Binding the tail fiber protein of Thetidibacter halocola at this site posed a problem of fit. Its strands and loops present aliphatic and aromatic side chains alongside polar backbone groups, so a binder had to cover nonpolar surface without crowding it or leaving buried polar atoms unpaired. The binder was a nanobody of 122 residues.

Target sequence: MESYTGTIWLFGGNFCPVGTLPADGRTIAIQEYTALFSLFGTVYGGDGRTNFNLPNIPGPVDGTRYCVNFLGQYPSRS

Starting nanobody: DVQLVESGGGSVQAGGSLRLSCAASGRTDSINQFAWFRQAPGKEREFVVAIRWFSGMASYADSVKGRFTISVDNAKDTVYLQMNSLKPEDTAVYYCAAVVVIIRTGKIIEYWGLGTQVTVSS

Structure prediction before any mutation:
């Protein structure tokens, strides 16, 4: 499902659309992004107590970027 | 692995149209998005459009909005680029790309075609 939290999408702009964050390795707050934290943990860094990092995935060419979806359905185990 | 083969390139006069195709084969069930890029002589490769494989949601570079339309045929694992109102500035080699995301690691694999030439003369 393309609307699941944690999905990563190529975008052809200098920003990420509403509901997504740039996959640029930034540090973000666990309290604000708890669903992402449950999926990523500290695999990409962070202290795991108040913060964690997003992956750092450069776009294939200048003027593009990858964006991480933080809205939508949390992936379920069946 | 994924293999991508572009077709439909050629020469056309300004104001004309071309339709590019990109046929995917191999492990196509893992493809997240398709995209078209282009590279004009002496320039860096640039983004044209990307489309999400299942929803068909697309985002276009400003320079092609309203003139180019991307579409997918999931049954044939094929992506199309309809290029209308072509300008000499659209002259380039057009590359199809497929993006695979490895979900737990966040790793990205980008597959590229060999490209198809589009030439727009005044």
């Amino acid at each position: 499902m393309e609307s699941y939290t944690g999905t990563i999408w190529l975008f052809g702009g200098n920003f990420c659309p509403v509901g997504t964050l740039p996959a640029d390795g930034r540090t973000i707050a666990i309290q604000e992004y708890t669903a992402l934290f449950s999926l990523f943990g500290t695999v990409y860094g962070g202290d795991g107590r108040t913060n964690f990092n997003l992956p750092n995935i450069p776009g294939p060419v200048d003027g593009t970027r990858y964006c991480v979806n933080f809205l939508g359905q949390y992936p379920s185990r069946s | 692995d994924v293999q991508l083969v572009e077709s439909g390139g050629g020469s056309v006069q300004a104001g004309g149209s071309l339709r590019l195709s990109c046929a995917a084969s191999g492990r196509t069930d893992s493809i997240n998005q398709f995209a078209w890029f282009r590279q004009a002589p002496g320039k860096e490769r640039e983004f044209v459009v990307a489309i999400r494989w299942f929803s068909g949601m697309a985002s276009y570079a400003d320079s092609v909005k309203g003139r180019f339309t991307i579409s997918v045929d999931n049954a044939k694992d094929t992506v199309y680029l309809q290029m209308n109102s072509l300008k000499p500035e659209d002259t380039a080699v057009y590359y199809c790309a497929a993006v695979v995301v490895i979900i737990r690691t966040g790793k990205i694999i980008e597959y590229w075609g060999l490209g198809t030439q589009v030439t727009v003369s005044s």

All structures and changes in binding described here were predicted by computation, and none was observed experimentally. Residues are numbered sequentially along each chain, without an antibody numbering scheme. Each round mutated the baseline, the best design up to that point, and was compared with it.

## Round 1: Ala50Gly/Phe54Leu

These CDR2 mutations were predicted to diminish binding. Ala50 had grazed target Leu10, a contact that glycine lost, while neither residue at binder position 54 engaged the target steadily. The lost methyl group or greater flexibility may have mattered, but the pair could not be separated. Both were discarded.

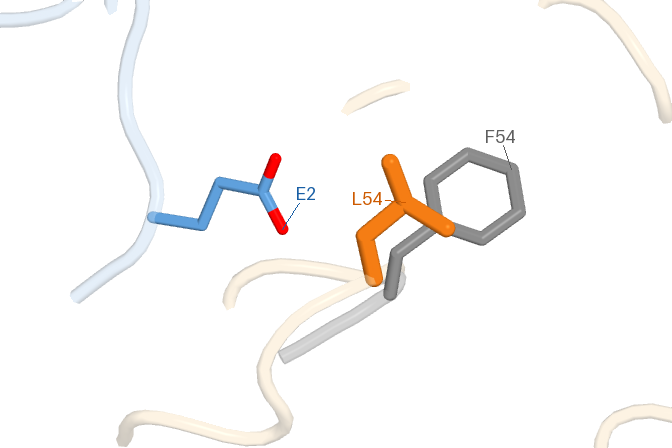
Phe54Leu near target Glu2, with the old side chain gray, the new one orange and target residues blue. In every panel, a dashed line is a polar contact in that particular model; some don't hold up in repeat predictions, and the text doesn't count them.

## Round 2: Gln33Ile

With Gln33Ile in CDR1, the modelled interface deteriorated sharply, and the binder could no longer be placed reliably. Gln33 had packed against target Trp9 and Leu10 and hydrogen-bonded to the Leu10 backbone. Isoleucine has no side-chain amide, which probably explained the loss. Glutamine stayed.

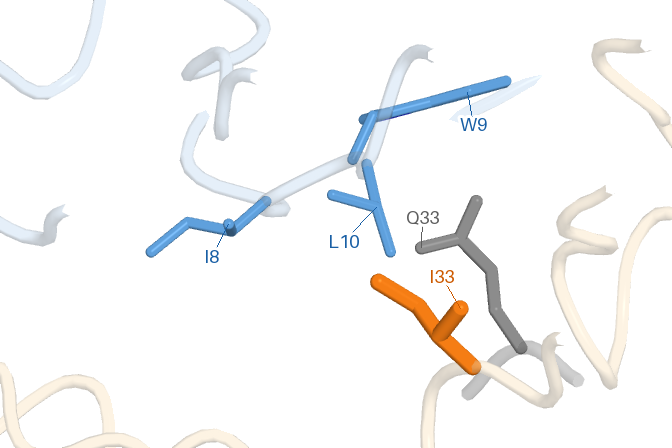
Gln33Ile beside target Ile8, Trp9 and Leu10.

## Round 3: Asn32Glu

The neighboring CDR1 mutation Asn32Glu was expected to hurt badly, leaving the binding orientation uncertain. Asn32 had only brushed target Ile8 and Trp9, so its contacts hardly explained the effect. A longer, charged side chain may have suited those nonpolar neighbors poorly. It was rejected.

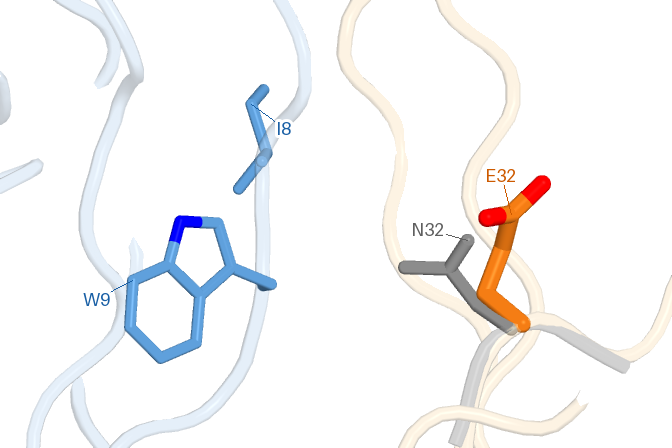
Asn32Glu with target Ile8 and Trp9.

## Round 4: Ser55Val/Thr105Ile

Together, Ser55Val and Thr105Ile were predicted to diminish binding. In CDR2, valine added only a glancing contact with target Glu2. In CDR3, the backbone hydrogen bond from Thr105 to target Tyr44 gave way to a faint touch, a plausible but unisolated cause. The baseline stood.

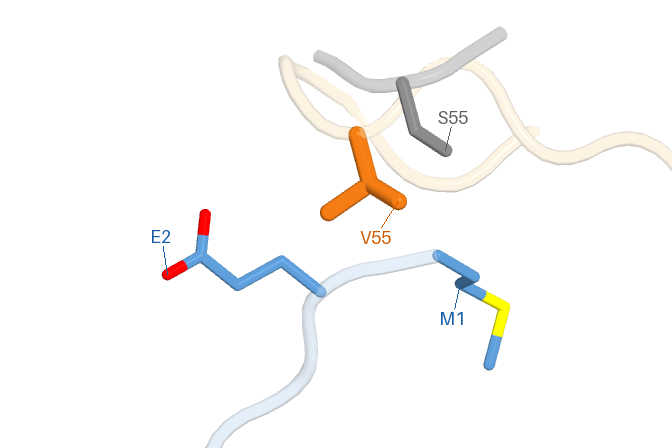
Ser55Val near target Met1 and Glu2.

## Round 5: Gly106Leu

Gly106Leu left predicted binding about the same. This CDR3 glycine had made a backbone hydrogen bond to target Tyr44, whereas leucine packed against target Phe40 and Tyr44. Nonpolar contact apparently offset the lost bond, and glycine was retained.

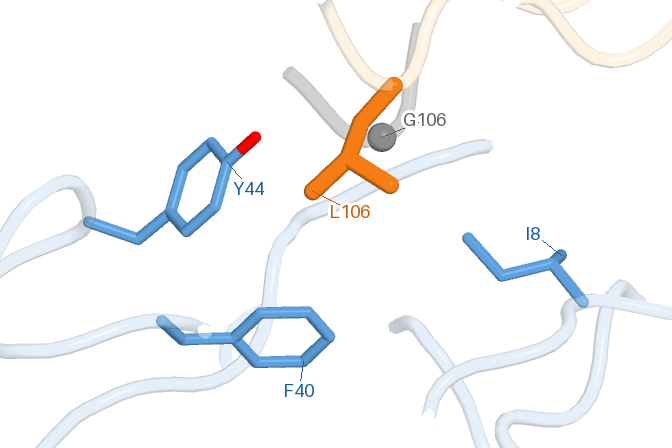
Gly106Leu among target Ile8, Phe40 and Tyr44.

## Round 6: Gln33Phe/Arg104Leu

The modelled interface deteriorated severely with Gln33Phe/Arg104Leu, and no dependable arrangement of the complex emerged. Arg104 in CDR3 had merely skimmed target Leu39 and Tyr44. Removing the Gln33 amide that bonded to target Leu10 was the likelier cause, given round 2. Neither mutation was kept.

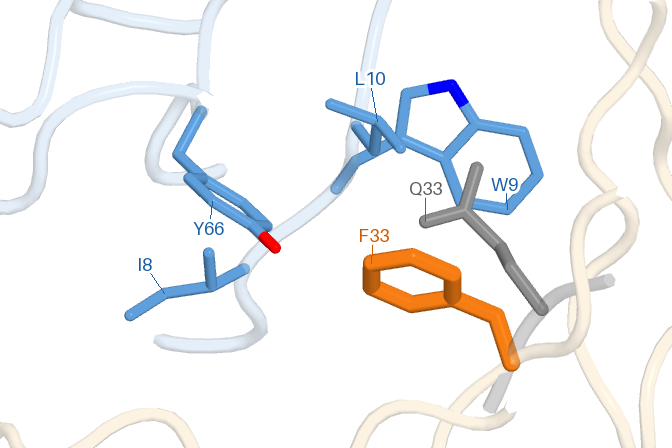
Gln33Phe with target Ile8, Trp9, Leu10 and Tyr66.

## Round 7: Ala50Leu

Ala50Leu was expected to hurt binding. Leucine packed against target Leu10 and Phe11, where alanine had scarcely reached Leu10, so the contacts alone did not explain the decline. The extra bulk may have fitted poorly, and alanine remained.

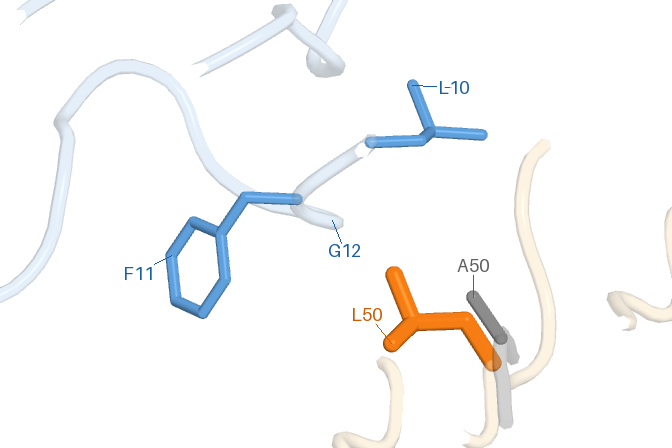
Ala50Leu beside target Leu10, Phe11 and Gly12.

## Round 8: Thr105Arg

Thr105Arg was predicted to boost binding and entered the baseline. Arginine preserved the backbone hydrogen bond to target Tyr44. Elsewhere, binder Ile103 gained packing with target Gly6 and binder Ile108 with target Ile8, while binder Glu110 lost its packing with target Pro60. With no salt bridge evident, the benefit probably came from a resettling of CDR3.

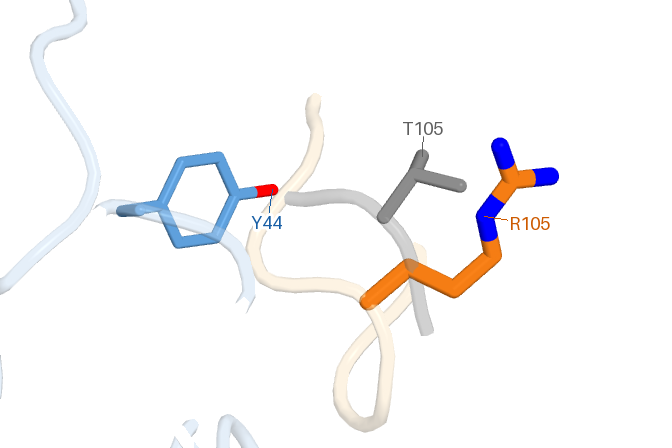
Thr105Arg next to target Tyr44.

## Round 9: Met57Ile

Met57Ile made no appreciable difference to the modelled interface. Neither side chain at this CDR2 position held a lasting contact with the target, which suited a neutral result. Methionine was kept.

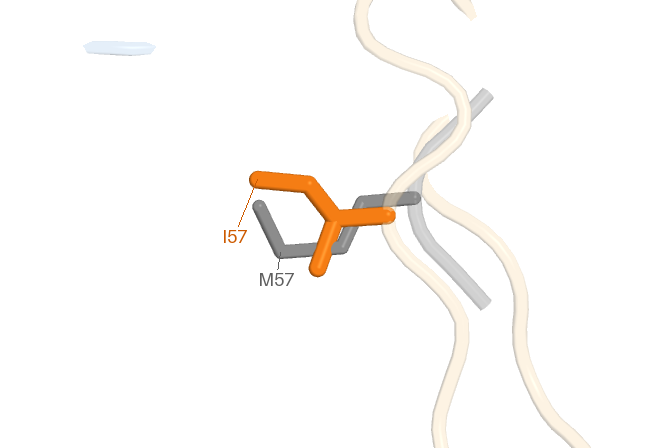
Met57Ile, with no target residue close enough to be drawn.

## Round 10: Val101Ile

Val101Ile in CDR3 was predicted to diminish binding greatly. Valine had packed against target Thr7 and Ile8, but isoleucine held only Ile8. Binder Phe37, Ile103 and Ile108 lost packing with target Leu10, Gly6 and Ile8, respectively, although binder Glu110 regained target Pro60. Among these particular neighbors, an extra carbon seemed to displace the loop. It was not adopted.

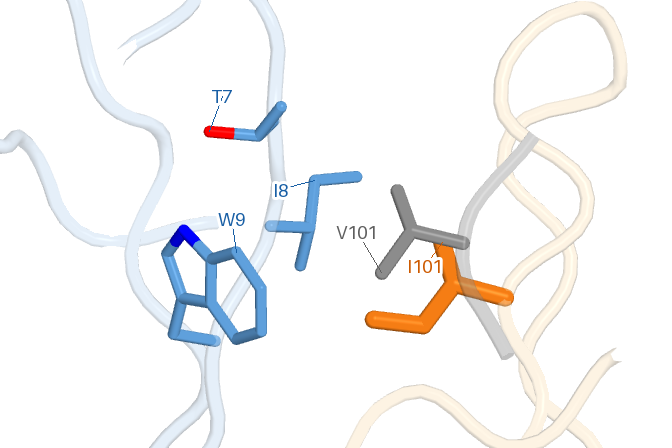
Val101Ile against target Thr7, Ile8 and Trp9.

## Round 11: Val101Leu/Glu110Asp

This CDR3 pair was expected to hurt substantially and was dropped. Leu101 kept target Ile8 but lost Thr7, and the shorter Asp110 preserved the hydrogen bond to target Tyr66 without glutamate's packing. Binder Ile103 also withdrew from target Gly6 and Thr7, and binder Ile108 from target Ile8. The resemblance to round 10 suggested crowding, though aspartate could have contributed.

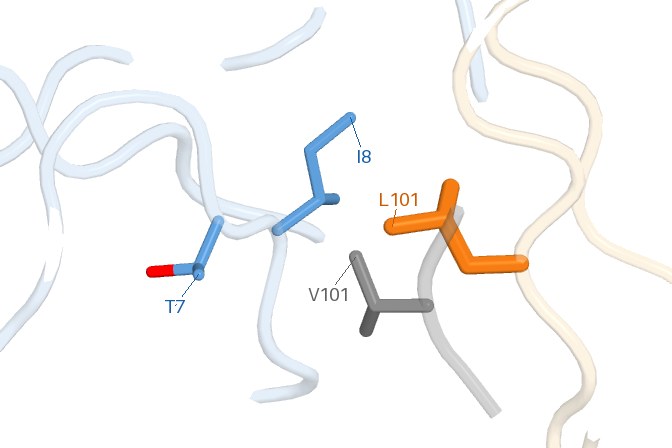
Val101Leu beside target Thr7 and Ile8.

## Round 12: Val99Ile/Ile108Ala

The modelled interface improved with Val99Ile/Ile108Ala, and both CDR3 mutations were carried forward. Ile99 added target Leu10 to valine's contact with Tyr66, while Ala108 kept Tyr66 but gave up target Ile8 and Ile57.

Binder Ile103 moved from target Gly6 onto Ile8 and gained a backbone hydrogen bond to Tyr44, and binder Glu110 recovered target Pro60. These gains apparently outweighed the loss of a hydrogen bond from binder Asn32 to the target Ile8 backbone and of packing between binder Phe37 and target Leu10. Redistributing bulk may have let the loop sit better, but neither mutation could be credited alone.

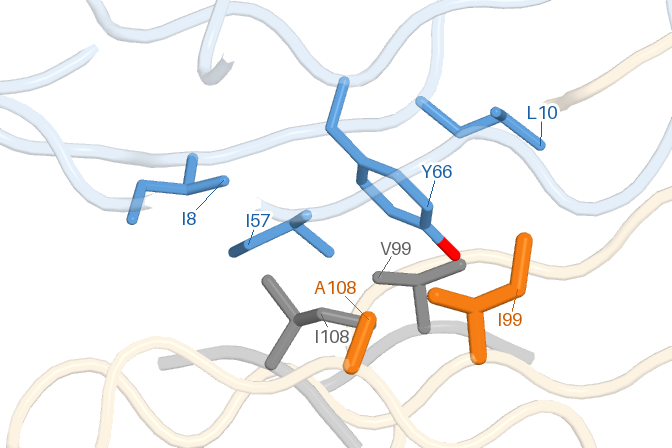
Val99Ile and Ile108Ala with target Ile8, Leu10, Ile57 and Tyr66.

## Round 13: Arg52Gly

Predicted binding was essentially unchanged by Arg52Gly. This CDR2 arginine had lain against target Trp9, and glycine offered no replacement, suggesting that the contact contributed little on balance. Arginine stayed in the baseline.

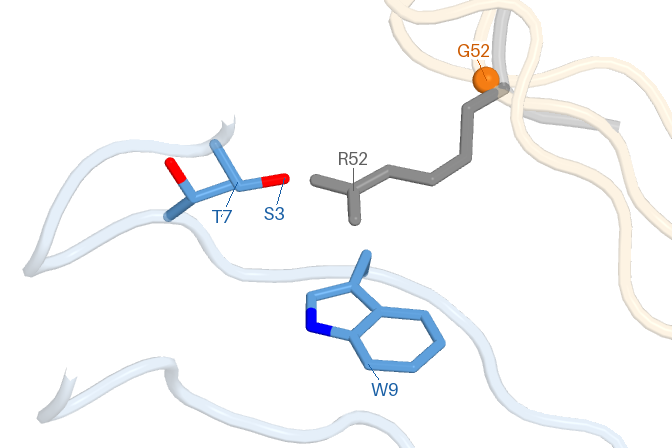
Arg52Gly near target Ser3, Thr7 and Trp9.

## Round 14: Arg52Pro/Ser59Gly

These CDR2 mutations were predicted to diminish binding and were set aside. Pro52 left target Trp9 and just grazed Met1, while Gly59 lost serine's packing with target Phe11. In the framework, Phe37 regained target Leu10, but Trp112 lost target Pro60. Because the arginine had appeared dispensable, proline's rigidity or the missing serine seemed more likely responsible.

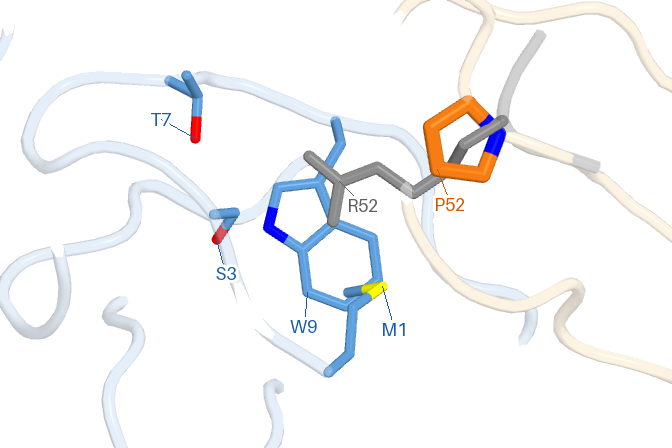
Arg52Pro with target Met1, Ser3, Thr7 and Trp9.

## Round 15: Arg52Glu/Gly106Tyr

Arg52Glu/Gly106Tyr caused the modelled interface to deteriorate markedly. Glu52 still touched target Trp9, and Tyr106 packed against target Gly6, Ile8, Phe40 and Pro55, where glycine had made only light contacts. Binder Ile103 lost its packing with target Ile8, and its backbone hydrogen bond to Tyr44 passed to binder Arg105. The ring may have displaced Ile103, although the charge reversal could also have mattered. Both were rejected.

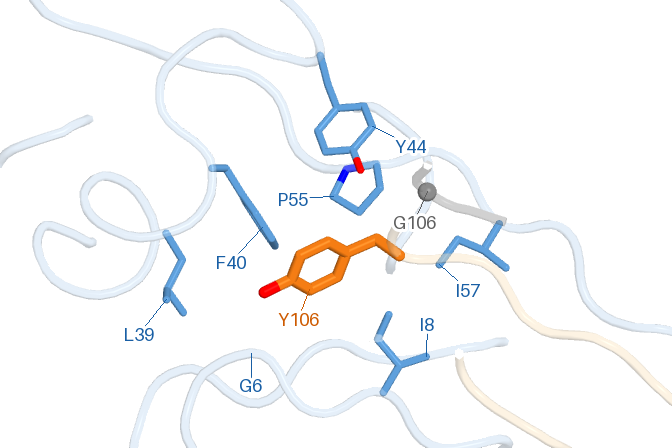
Gly106Tyr among target Gly6, Ile8, Phe40, Tyr44 and Pro55.

## Round 16: Val101Ile/Ile103Tyr

Val101Ile/Ile103Tyr was predicted to boost binding and became the baseline. Ile101 added target Tyr66 to valine's packing with Ile8. Tyr103 retained the Ile8 packing and the backbone hydrogen bond to target Tyr44, and gained a hydrogen bond to the Ile8 backbone.

Val101Ile had been strongly unfavorable in round 10, so its effect evidently depended on context. The smaller Ala108 may have made room, or Tyr103 may have compensated for it.

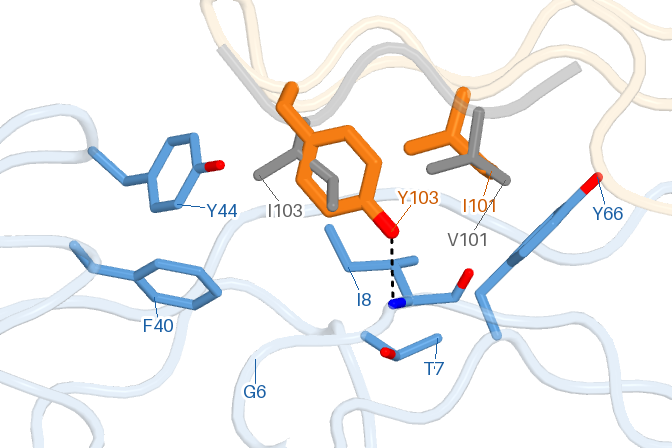
Val101Ile and Ile103Tyr with target Thr7, Ile8, Tyr44 and Tyr66.

## Round 17: Arg52Val/Ala108Ser

This combination was expected to hurt and was not kept. Val52 made only marginal contact with target Trp9, which binder Met57 now packed against. Ser108 maintained alanine's contact with target Tyr66, but binder Trp112 lost target Pro60. A hydroxyl may have suited the nonpolar surroundings of position 108 poorly, though its effect was not isolated.

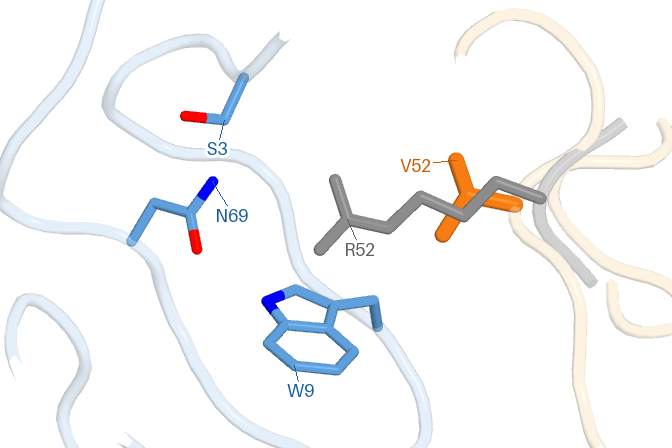
Arg52Val near target Ser3, Trp9 and Asn69.

## What the predictions favored

The best design came from round 16 and carried Val99Ile/Val101Ile/Ile103Tyr/Thr105Arg/Ile108Ala, all in CDR3. Its interface was modelled with confidence, and it was predicted to bind far better than the starting nanobody.

Final nanobody: DVQLVESGGGSVQAGGSLRLSCAASGRTDSINQFAWFRQAPGKEREFVVAIRWFSGMASYADSVKGRFTISVDNAKDTVYLQMNSLKPEDTAVYYCAAIVIIYRRGKAIEYWGLGTQVTVSS

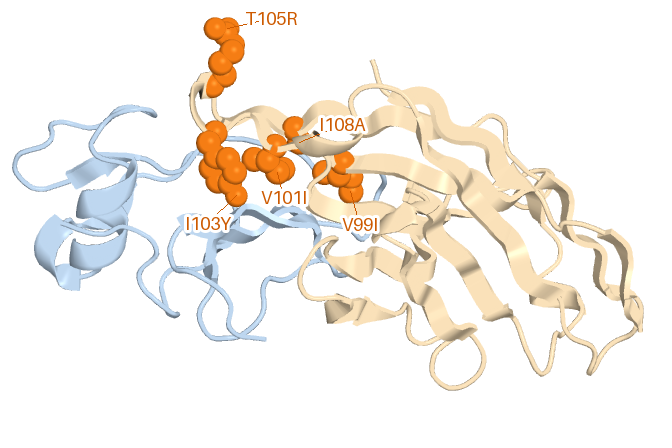
The final complex, with the target pale blue, the binder pale orange and side chains differing from the start as orange spheres.

The predictions favored closely fitted packing combined with hydrogen bonds to the target backbone, supplied by binder Gln33 at target Leu10 and binder Tyr103 at target Ile8. In CDR3, isoleucines at 99 and 101 with a small alanine at 108 covered target Ile8, Leu10 and Tyr66. Arginine was preferred at binder position 105, and binder Glu110 hydrogen-bonded to target Tyr66. Framework Phe37, Arg45, Phe47 and Trp112, never varied, together covered target Gly12, Pro60, Val61 and Thr64.

Binder positions 52, 57 and 106 each tolerated a substitution without gain. The predictions argued against a nonpolar replacement for Gln33, glutamate at 32, leucine at 50, and enlarging 101 without adjusting its neighbors. Added bulk was favored only where the surrounding loop could keep its hold on the target.